Target, an acyl dehydratase from Solihabitans fulvus (possibly one domain of it): MTSLHGVVAVGLVSTCSRTYTDDDVTRFCALVGRSARPLPEFLPYLMVIAPLVGLSAELNCLPTRMTWSVARPVRRDETLIAEVEVTRVDPAGDRVRIAFDALVRCDTDVVVEGHSTGVLLA
Starting design, a 93-residue minibinder: MRTREFDLDIVLELVDESEPRPKIAINMVLSIVTMLAREYDGSPDREPTEEQEDAMVDEANRLRAEFGSRPDPSDRPAYRRAIRRFLRRLRRR

Co-folded model of the target and the binder:
């Protein structure tokens, strides 16, 4: 990638998949000093959005607003398919503002849907 | 709603360099943690002020200069401390 602005365009789509194992969950609980019994209620919700955070980072965008709706937490051994699509690229003075749609599915279920806006970094 | 500092470590690990996924840009992690901190301060979905946005951009660039776009695992504690200091600076009284 030789130009930041020459790569990010409306319609750019990035996808990934992720499956969490019991070992992953154990590692996450240990990281935060929590028991897995009971599992912290926030963790499966954070786990379902984490693939979108990774995809967002690939855009070299500093998101300044995120509105993501999580329909349900991740379930054990589900494979999540995450997707972002750039919907707006607007030059604004010495900055370039960007927006993208975000989506996470499991099979045909949509488990996360949302939008972000932010600033492309040099 | 009592564990703001706690969520930083979870967010960083959940988007984790230990998976085969490509690196997480330090600026993206900073933005997410900053937004989570604003949510806990009672202003979810609020647009950052121009001053906050400038500070976030400046900090993201500074951290990229110090740690690169993909911090080495041995630098992770220093990187996390830097993010925590920045978040404390942004919080309102």
């Amino acid at each position: 990638m030789t130009s930041l602005h020459g790569v990010v365009a409306v319609g750019l789509v990035s996808t990934c998949s992720r499956t969490y194992t019991d070992d992953d969950v154990t590692r996450f609980c240990a990281l935060v000093g929590r028991s897995a019994r009971p599992l912290p209620e926030f963790l499966p919700y954070l786990m379902v959005i984490a693939p979108l955070v990774g995809l967002s980072a690939e855009l070299n965008c500093l998101p300044t607003r995120m509105t993501w709706s999580v329909a349900r937490p991740v379930r054990r051994d589900e494979t999540l398919i995450a997707e972002v699509e750039v919907t707006r690229v607007d030059p604004a003075g010495d900055r370039v503002r960007i927006a993208f749609d975000a989506l996470v599915r499991c099979d045909t279920d949509v488990v996360v849907e949302g939008h972000s806006t932010g600033v492309l970094l040099a | 709603m009592r564990t703001r500092e706690f969520d930083l470590d979870i967010v960083l690990e959940l988007v984790d360099e230990s998976e085969p996924r490509p690196k997480i840009a330090i600026n993206m992690v900073l933005s997410i943690v900053t937004m989570l901190a604003r949510e806990y301060d009672g202003s979810p979905d609020r647009e950052p002020t121009e001053e906050q946005e400038d500070a976030m951009v400046d900090e993201a660039n500074r951290l990229r200069a110090e740690f690169g776009s993909r911090p080495d695992p041995s630098d992770r504690p220093a990187y996390r401390r830097a993010i925590r200091r920045f978040l404390r600076r942004l919080r309102r009284r």
Every effect on binding described here comes from a computed interface score, and the structures are modelled too; nothing has been measured in an experiment.

### Variant 1: E17A

The substitution modelled here is E17A, and it appears to enhance binding to the target. It is carried forward, so the working design now has alanine at 17.

Position 17 lies on the binder's first helix. The glutamate has no lasting contact with the target, whereas the alanine rests against the target's F28. A likely reason for the gain is that a small nonpolar side chain suits an aromatic neighbour better than a charged one does.

The binder also shifts in its predicted pose, so the benefit may not all come from position 17. On helix 2, the binder's N27 gains hydrogen bonds to the target's N60 and to the backbone of C61, and M28 reaches L52. In exchange, helix 1 gives up some contacts: I10 with F42, L14 with M47 and V15 with V53.

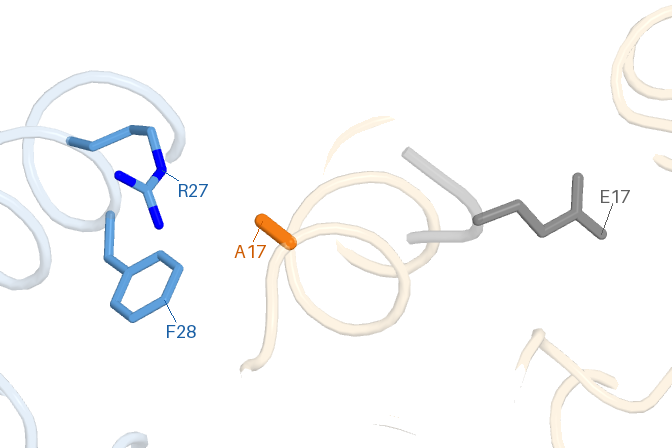
Close-up of E17A near the target's R27 and F28, with the old side chain in gray, the new one in orange and the target's residues in blue. Only one of the repeated predictions is pictured each time, with dashes for its possible hydrogen bonds; only those that persist from model to model count as bonds in the text.

### Variant 2: R2Y, A25I, I32M, E47Y

This variant combines four substitutions: R2Y, A25I, I32M and E47Y. With them in place, the binder plausibly binds the target worse, and the working design stays as it was.

E47 sits in the loop before helix 3, where it forms a salt bridge with the target's R65. Tyrosine still lies against R65 and adds a hydrogen bond to T67, but it is uncharged and cannot keep the salt bridge. The binder's E53 picks up a salt bridge with R65 instead, so that charge is not left without a partner.

The other three positions lose what they had. R2, in the first loop, had only a marginal contact with the target's R34. A25, in the loop before helix 2, touched A57, and I32, on helix 2, touched I49. None of the replacements holds a steady contact. The pose shifts as well, and N27 loses its hydrogen bond to N60. The four changes came together, so the predicted loss cannot be assigned to any one of them.

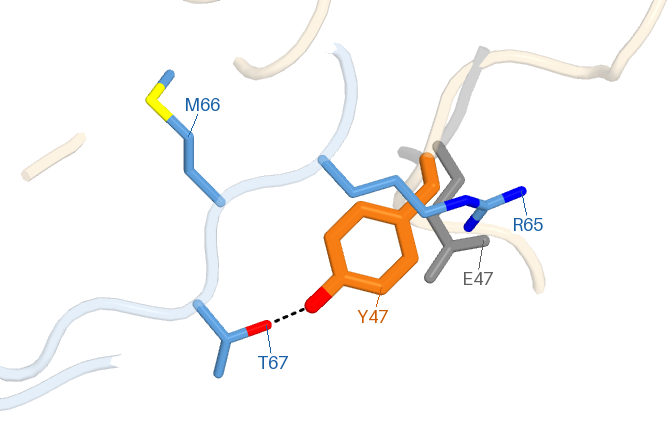
Close-up of E47Y near the target's R65, M66 and T67.

### Variant 3: K23V

Scoring K23V suggests much poorer binding to the target. The lysine stays in the working design.

K23 sits in the loop between helices 1 and 2, at the edge of the interface, with only a slight contact with the target's V53. Valine has no steady contact at all. Elsewhere the changes are modest: M28 loses L52, A60 loses L62, and V57 trades L121 for V119.

These contacts do not explain so large a predicted drop. Lysine is charged and valine is not, so the substitution may matter to the loop itself or to its surroundings, but the model does not show how. The lesson is a cautious one: a residue with few contacts is not always free to change.

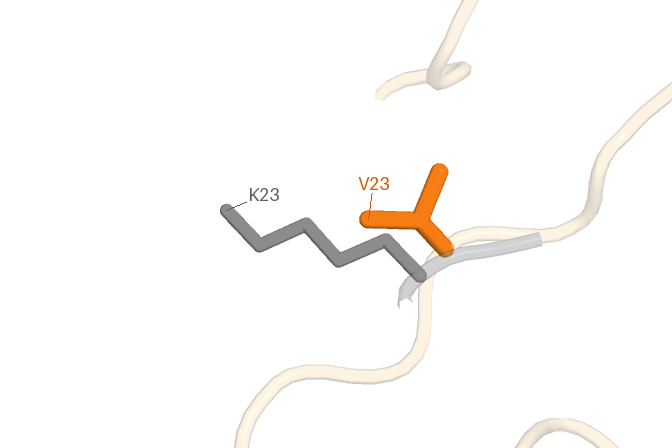
Close-up of K23V, where no target residue is near enough to be drawn.

### Variant 4: P20S, N27V, E53L, R70I

Here P20S, N27V, E53L and R70I are made together. With all four in place, binding to the target is predicted to be far weaker than for the working design, which is kept unchanged.

The model gives no dependable placement for this variant, so its new contacts cannot be read. What can be read is what the old residues were doing. E53, on helix 3, forms salt bridges with the target's R95 and R97 and a hydrogen bond to T64. N27, on helix 2, hydrogen-bonds to N60 and to the backbone of C61. P20 and R70, both in loops, lie against C16 and A57.

Leucine and valine can replace neither the charge of E53 nor the side-chain hydrogen bonds of N27, which plausibly contributes to the loss. The variant does not show which substitution matters most.

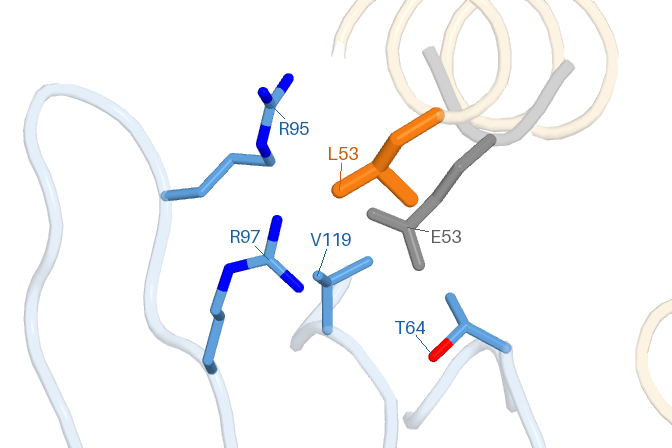
Close-up of E53L near the target's T64, R95, R97 and V119.

### Variant 5: E19F, P22W

The variant with E19F and P22W, modelled in complex with the target, is seemingly a stronger binder. Both substitutions are carried forward into the working design.

Both positions lie in the loop after helix 1. E19 rests against the target's R18, while F19 turns to a different neighbourhood and lies against A50 and V53. An aromatic, nonpolar side chain fits these nonpolar neighbours, which may account for some of the gain. P22 has no steady contact with the target, and neither does W22, so the contacts give tryptophan no visible role.

Other contacts change too. I10 reaches R34, the backbone of S18 hydrogen-bonds to R18, and E39 meets P40, while P48 loses T64. F19 has the clearer contacts, but the pair was never separated.

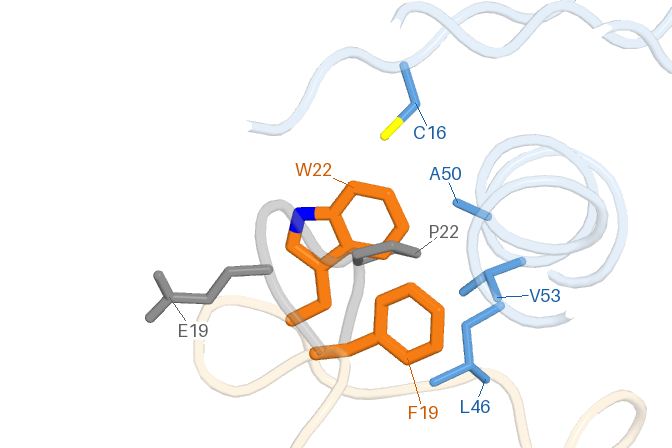
Close-up of E19F and P22W near the target's C16, L46, A50 and V53.

### Variant 6: F6S, S18I, M28W, M56S

F6S, S18I, M28W and M56S are set against the working design together, and predicted binding to the target is found to be far inferior. None of the four is kept.

Again there is no reliable pose, so only the earlier contacts can be discussed. M28, on helix 2, is the most engaged of these residues, touching the target's I49, L52, V53, S56 and P63. S18, on helix 1, lies against L46 and hydrogen-bonds to R18 through its backbone. M56, on helix 3, rests on T64. F6, in the first loop, has no steady contact in the working design.

Tryptophan is bulkier and more rigid than methionine, so it may not fit among so many neighbours at 28. That is only one possible reason, since four positions changed at once.

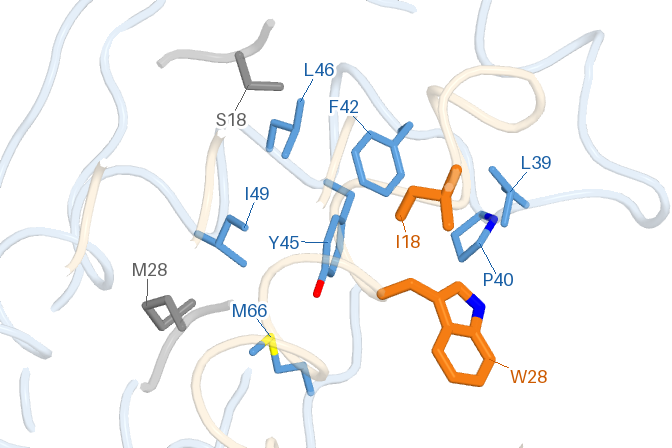
Close-up of M28W and S18I laid onto the earlier design's pose, near the target's F42, L46, I49 and M66.

### Variant 7: A25P, N27Q, M35N, R64Q

What is modelled in this case is A25P, N27Q, M35N and R64Q together, and the set appears to enhance binding to the target. All four enter the working design.

The largest change in contacts is on helix 2. N27 had hydrogen bonds to the target's N60 and to the backbone of C61. Q27 instead hydrogen-bonds to both the side chain and the backbone of S56, and lies against L121. Glutamine keeps the amide group of asparagine on a longer side chain, which plausibly lets it reach these new partners.

The other positions change less. P25 rests on A57 more firmly than A25 did, N35 still touches M66, and Q64, on helix 3, keeps the hydrogen bond to N60. Nearby, F19 gains I49 and P48 regains T64. The improvement belongs to the set, as no single substitution was tested alone.

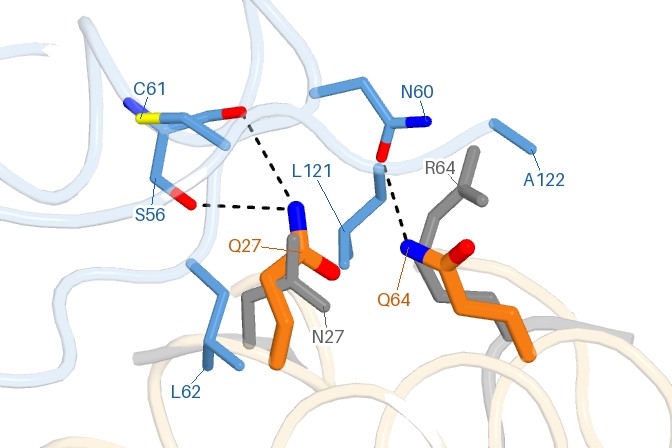
Close-up of N27Q and R64Q near the target's S56, N60, C61 and L121.

### Variant 8: S18E, L36T

With S18E and L36T in place, the binder plausibly binds the target about the same. The working design does not change.

On helix 1, S18 offers a backbone hydrogen bond to the target's R18. E18 forms a salt bridge with R18 and a hydrogen bond to Y20, and it still touches L46. On helix 2, L36 lies against F42 and Y45, while T36 has a hydrogen bond to Y45 in place of that nonpolar contact.

Added polar contacts at one site and lost nonpolar contact at the other could offset each other. This variant alone cannot show whether they do.

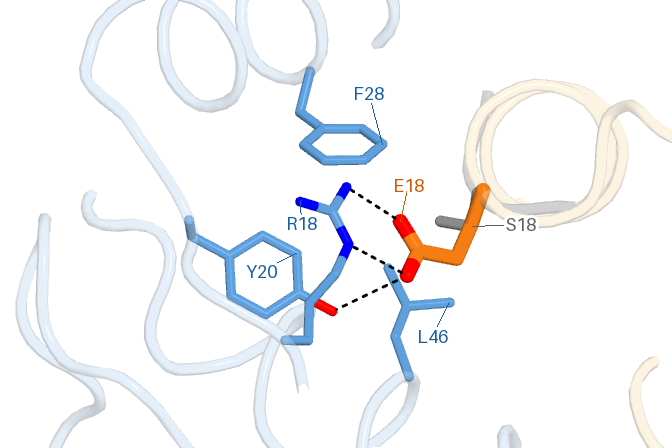
Close-up of S18E near the target's R18, Y20, F28 and L46.

### Variant 9: T3M, E13K, M28I, L36V

Scoring T3M, E13K, M28I and L36V together suggests poorer binding to the target. The working design is retained.

E13, on helix 1, forms a salt bridge with the target's R34 and rests on L31. K13 keeps only the L31 contact. Lysine and arginine are both positively charged, so this exchange probably turns an attraction into a repulsion.

The remaining changes are smaller. I28 loses V53 but keeps S56 and P63, V36 loses F42 but keeps Y45, and position 3 has no steady contact before or after. The reversed charge is a plausible contributor, though the other three substitutions may share in the loss.

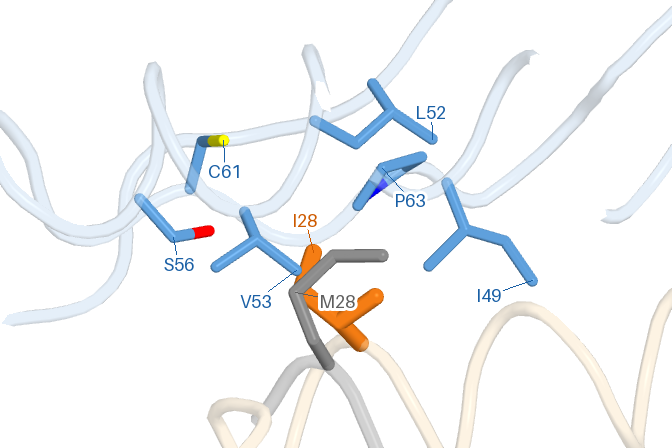
Close-up of M28I near the target's V53, S56 and P63.

### Variant 10: S18E

With S18E alone in place, binding to the target is predicted to be about the same as for the working design. Serine stays.

This isolates one half of an earlier pair. E18 again forms the salt bridge with the target's R18 and the hydrogen bond to Y20, and it touches F28 as well as L46. Even so, the prediction does not improve.

One possible reason is that pulling charged and polar groups out of water costs about as much as the new contacts return. More contacts on a list do not guarantee stronger predicted binding.

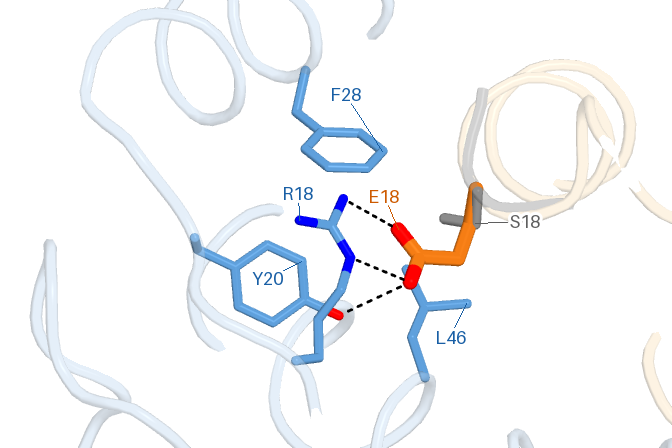
Close-up of S18E, as a single substitution, near the target's R18, Y20, F28 and L46.

### Variant 11: T3L, N61V

The variant with T3L and N61V, modelled in complex with the target, is seemingly a far weaker binder. Neither substitution is kept.

The old contacts give little warning of this. T3, in the first loop, has no steady contact with the target, and N61, on helix 3, only grazes L121 and A122. The model offers no trustworthy pose for the variant, so the contacts cannot explain the size of the drop. Both substitutions replace a polar side chain with a nonpolar one, but which of them matters is not resolved here.

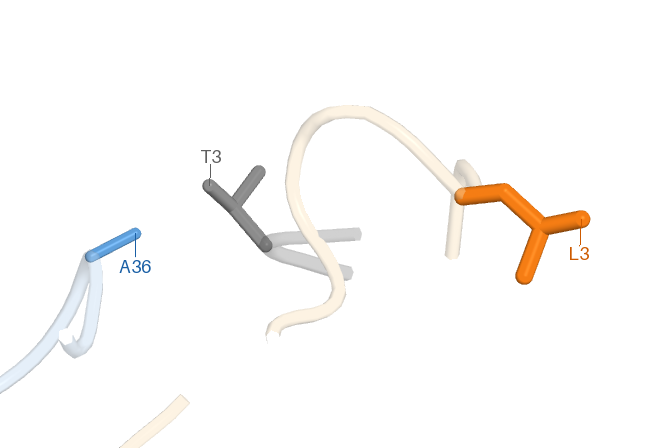
Close-up of T3L laid onto the earlier design's pose, near the target's A36.

### Variant 12: Q27T, L36Q

Q27T and L36Q are set against the working design, and their predicted binding to the target is found to be inferior. Q27 and L36 both remain.

On helix 2, Q27 has its hydrogen bonds to S56 and its contact with L121. T27 keeps only faint contacts with C61, L62 and L121. Threonine is shorter, so it probably cannot reach S56. At 36, glutamine still touches F42 but loses Y45. On helix 3, A60 also loses L121.

The larger loss of contact is at 27, but the two substitutions were made together, so the blame remains shared.

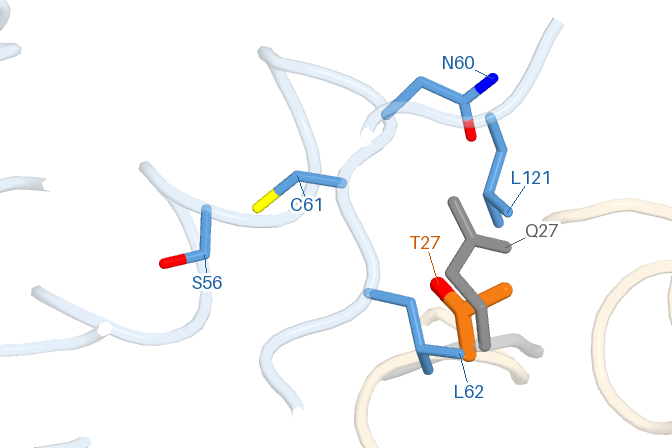
Close-up of Q27T near the target's S56, N60, C61 and L121.

### Variant 13: N61K

What is modelled here is N61K, and it appears to leave binding to the target essentially unaffected. Asparagine stays in the working design.

K61 has only a slight contact with the target's A122, much as N61 had with L121 and A122. Around it, V57 gains L121 and E53 gains V119, while P48 loses R65. Position 61 lies at the margin of the interface, and a polar or charged side chain there probably stays in contact with water. Position 61 therefore accepts at least this change, which does not settle what valine did there.

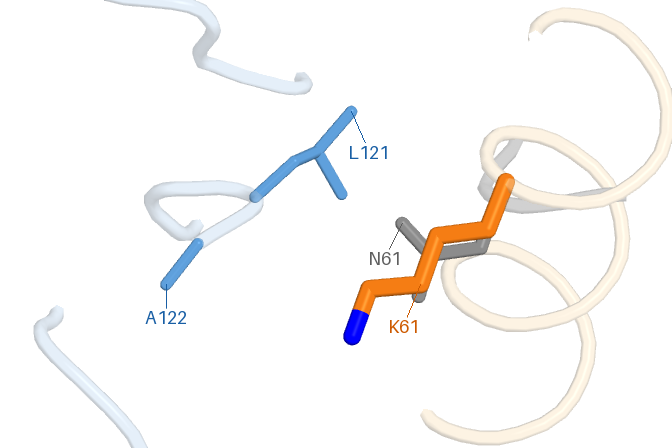
Close-up of N61K near the target's L121 and A122.

### Variant 14: L36T

With L36T in place, the binder plausibly binds the target the same. The leucine is kept.

This isolates the other half of the earlier pair with S18E. T36 still touches the target's F42 but loses Y45, and this time no hydrogen bond to Y45 appears. E53, on helix 3, gains V119. The contact at 36 shrinks without a predicted penalty, so leucine's extra nonpolar bulk seems to add little here.

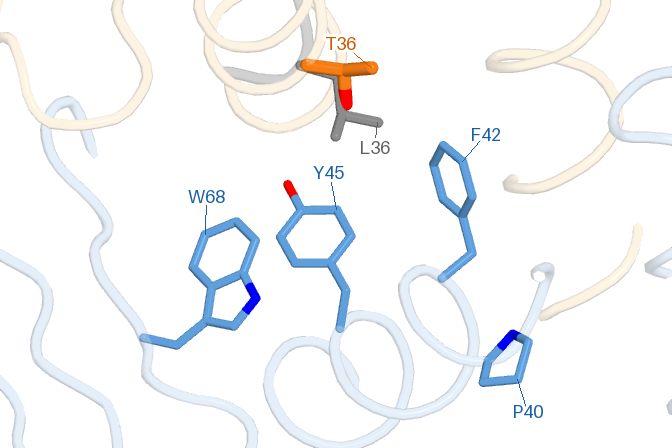
Close-up of L36T near the target's P40, F42, Y45 and W68.

### Variant 15: D7L, S31I, E53S, D54E

Scoring D7L, S31I, E53S and D54E together suggests far poorer binding to the target. The working design is unchanged.

Three of these residues have clear polar roles. S31, on helix 2, hydrogen-bonds to the backbone of P63. On helix 3, E53 forms salt bridges with R65 and R97, and D54 forms one with R95. D7, in the first loop, has only a faint contact with S35.

The variant has no dependable pose. Isoleucine cannot make S31's side-chain hydrogen bond, and serine lacks the charge of E53, so losing these partners is a reasonable explanation. D54E keeps its charge, and its own effect is unknown.

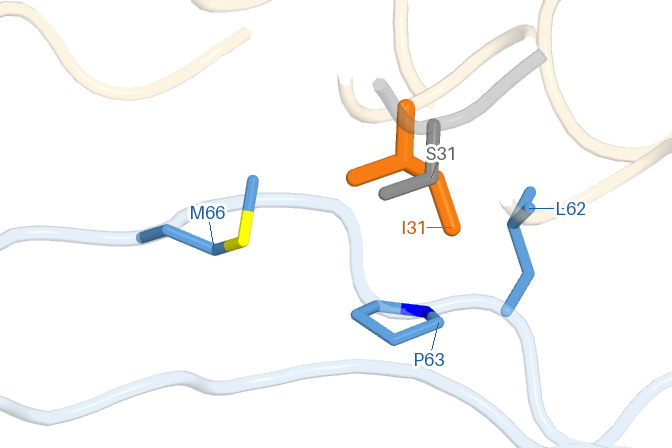
Close-up of S31I near the target's L62, P63 and M66.

### Variant 16: I32V

With I32V in place, binding to the target is predicted to be about the same as for the working design, which keeps its isoleucine.

I32, on helix 2, rests against the target's I49. V32 keeps that contact and adds Y45. The two side chains are both nonpolar and differ little in size, which probably explains why the prediction hardly moves.

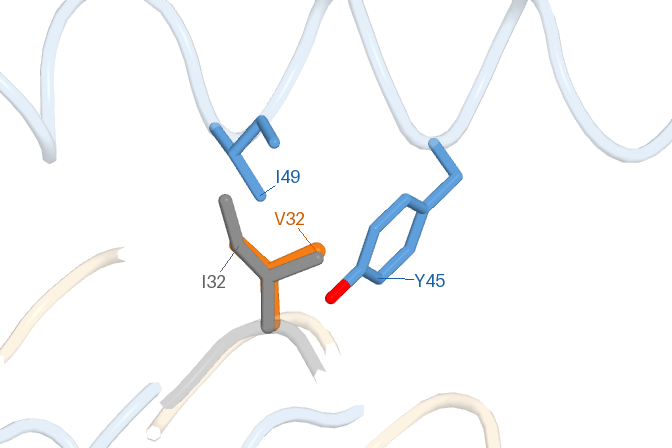
Close-up of I32V near the target's Y45 and I49.

### Variant 17: R70N

The R70N variant, modelled in complex with the target, is seemingly no different as a binder. The arginine stays.

R70, in the loop after helix 3, has only a faint contact with the target's A57, and N70 has none. Elsewhere, D7 gains S35 and a hydrogen bond to the backbone of A36, and S18 gains F28. Little was held at 70, so little is lost.

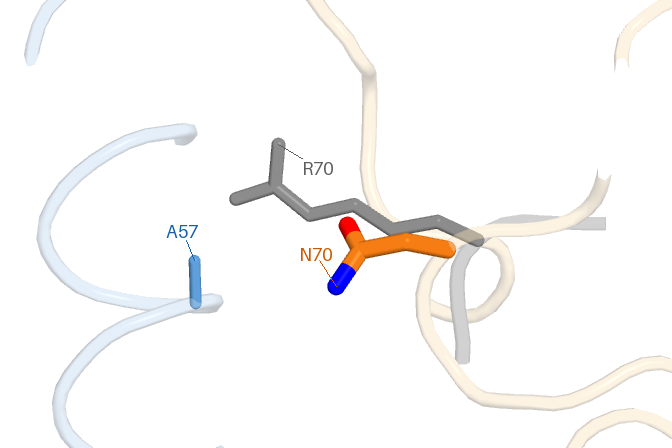
Close-up of R70N near the target's A57.

### The final design

The best design overall is the one reached with variant 7. It carries E17A, E19F, P22W, A25P, N27Q, M35N and R64Q, and it is predicted to bind far better than the starting design.

Final design: MRTREFDLDIVLELVDASFPRWKIPIQMVLSIVTNLAREYDGSPDREPTEEQEDAMVDEANRLQAEFGSRPDPSDRPAYRRAIRRFLRRLRRR

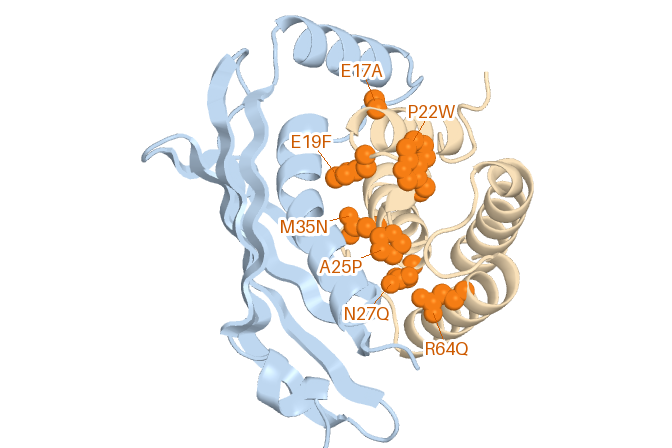
The whole final complex, with the target in pale blue, the binder in pale orange and the side chains that differ from the start as orange spheres.

### What this target favors in a binder

The predictions favor a nonpolar face on helix 1 and the loop after it. I10, L14, A17 and F19 lie along the target's F28, L31, F42, I49 and A50. Alanine at 17 is supported on its own; phenylalanine at 19 was tested only with P22W.

They also favor acidic side chains opposite the target's arginines. E13 pairs with R34, E47 with R65, E53 with R65 and R97, and D54 with R95. Every variant that replaced one of these was predicted to be worse, though always alongside other substitutions. Losing or reversing these charges is best avoided.

On helix 2, M28 suits a nonpolar pocket formed partly by V53 and P63, while Q27 and S31 supply hydrogen bonds to S56 and the backbone of P63. Replacements at 28 and 31, and valine or threonine at 27, appeared only in weaker combinations, so keeping these residues is the cautious choice.

Some positions are more forgiving. Serine or glutamate at 18, leucine or threonine at 36, isoleucine or valine at 32, asparagine or lysine at 61, and arginine or asparagine at 70 all score about alike. K23 is the warning against judging by contacts alone: it touches little, yet changing it to valine was predicted to be very costly.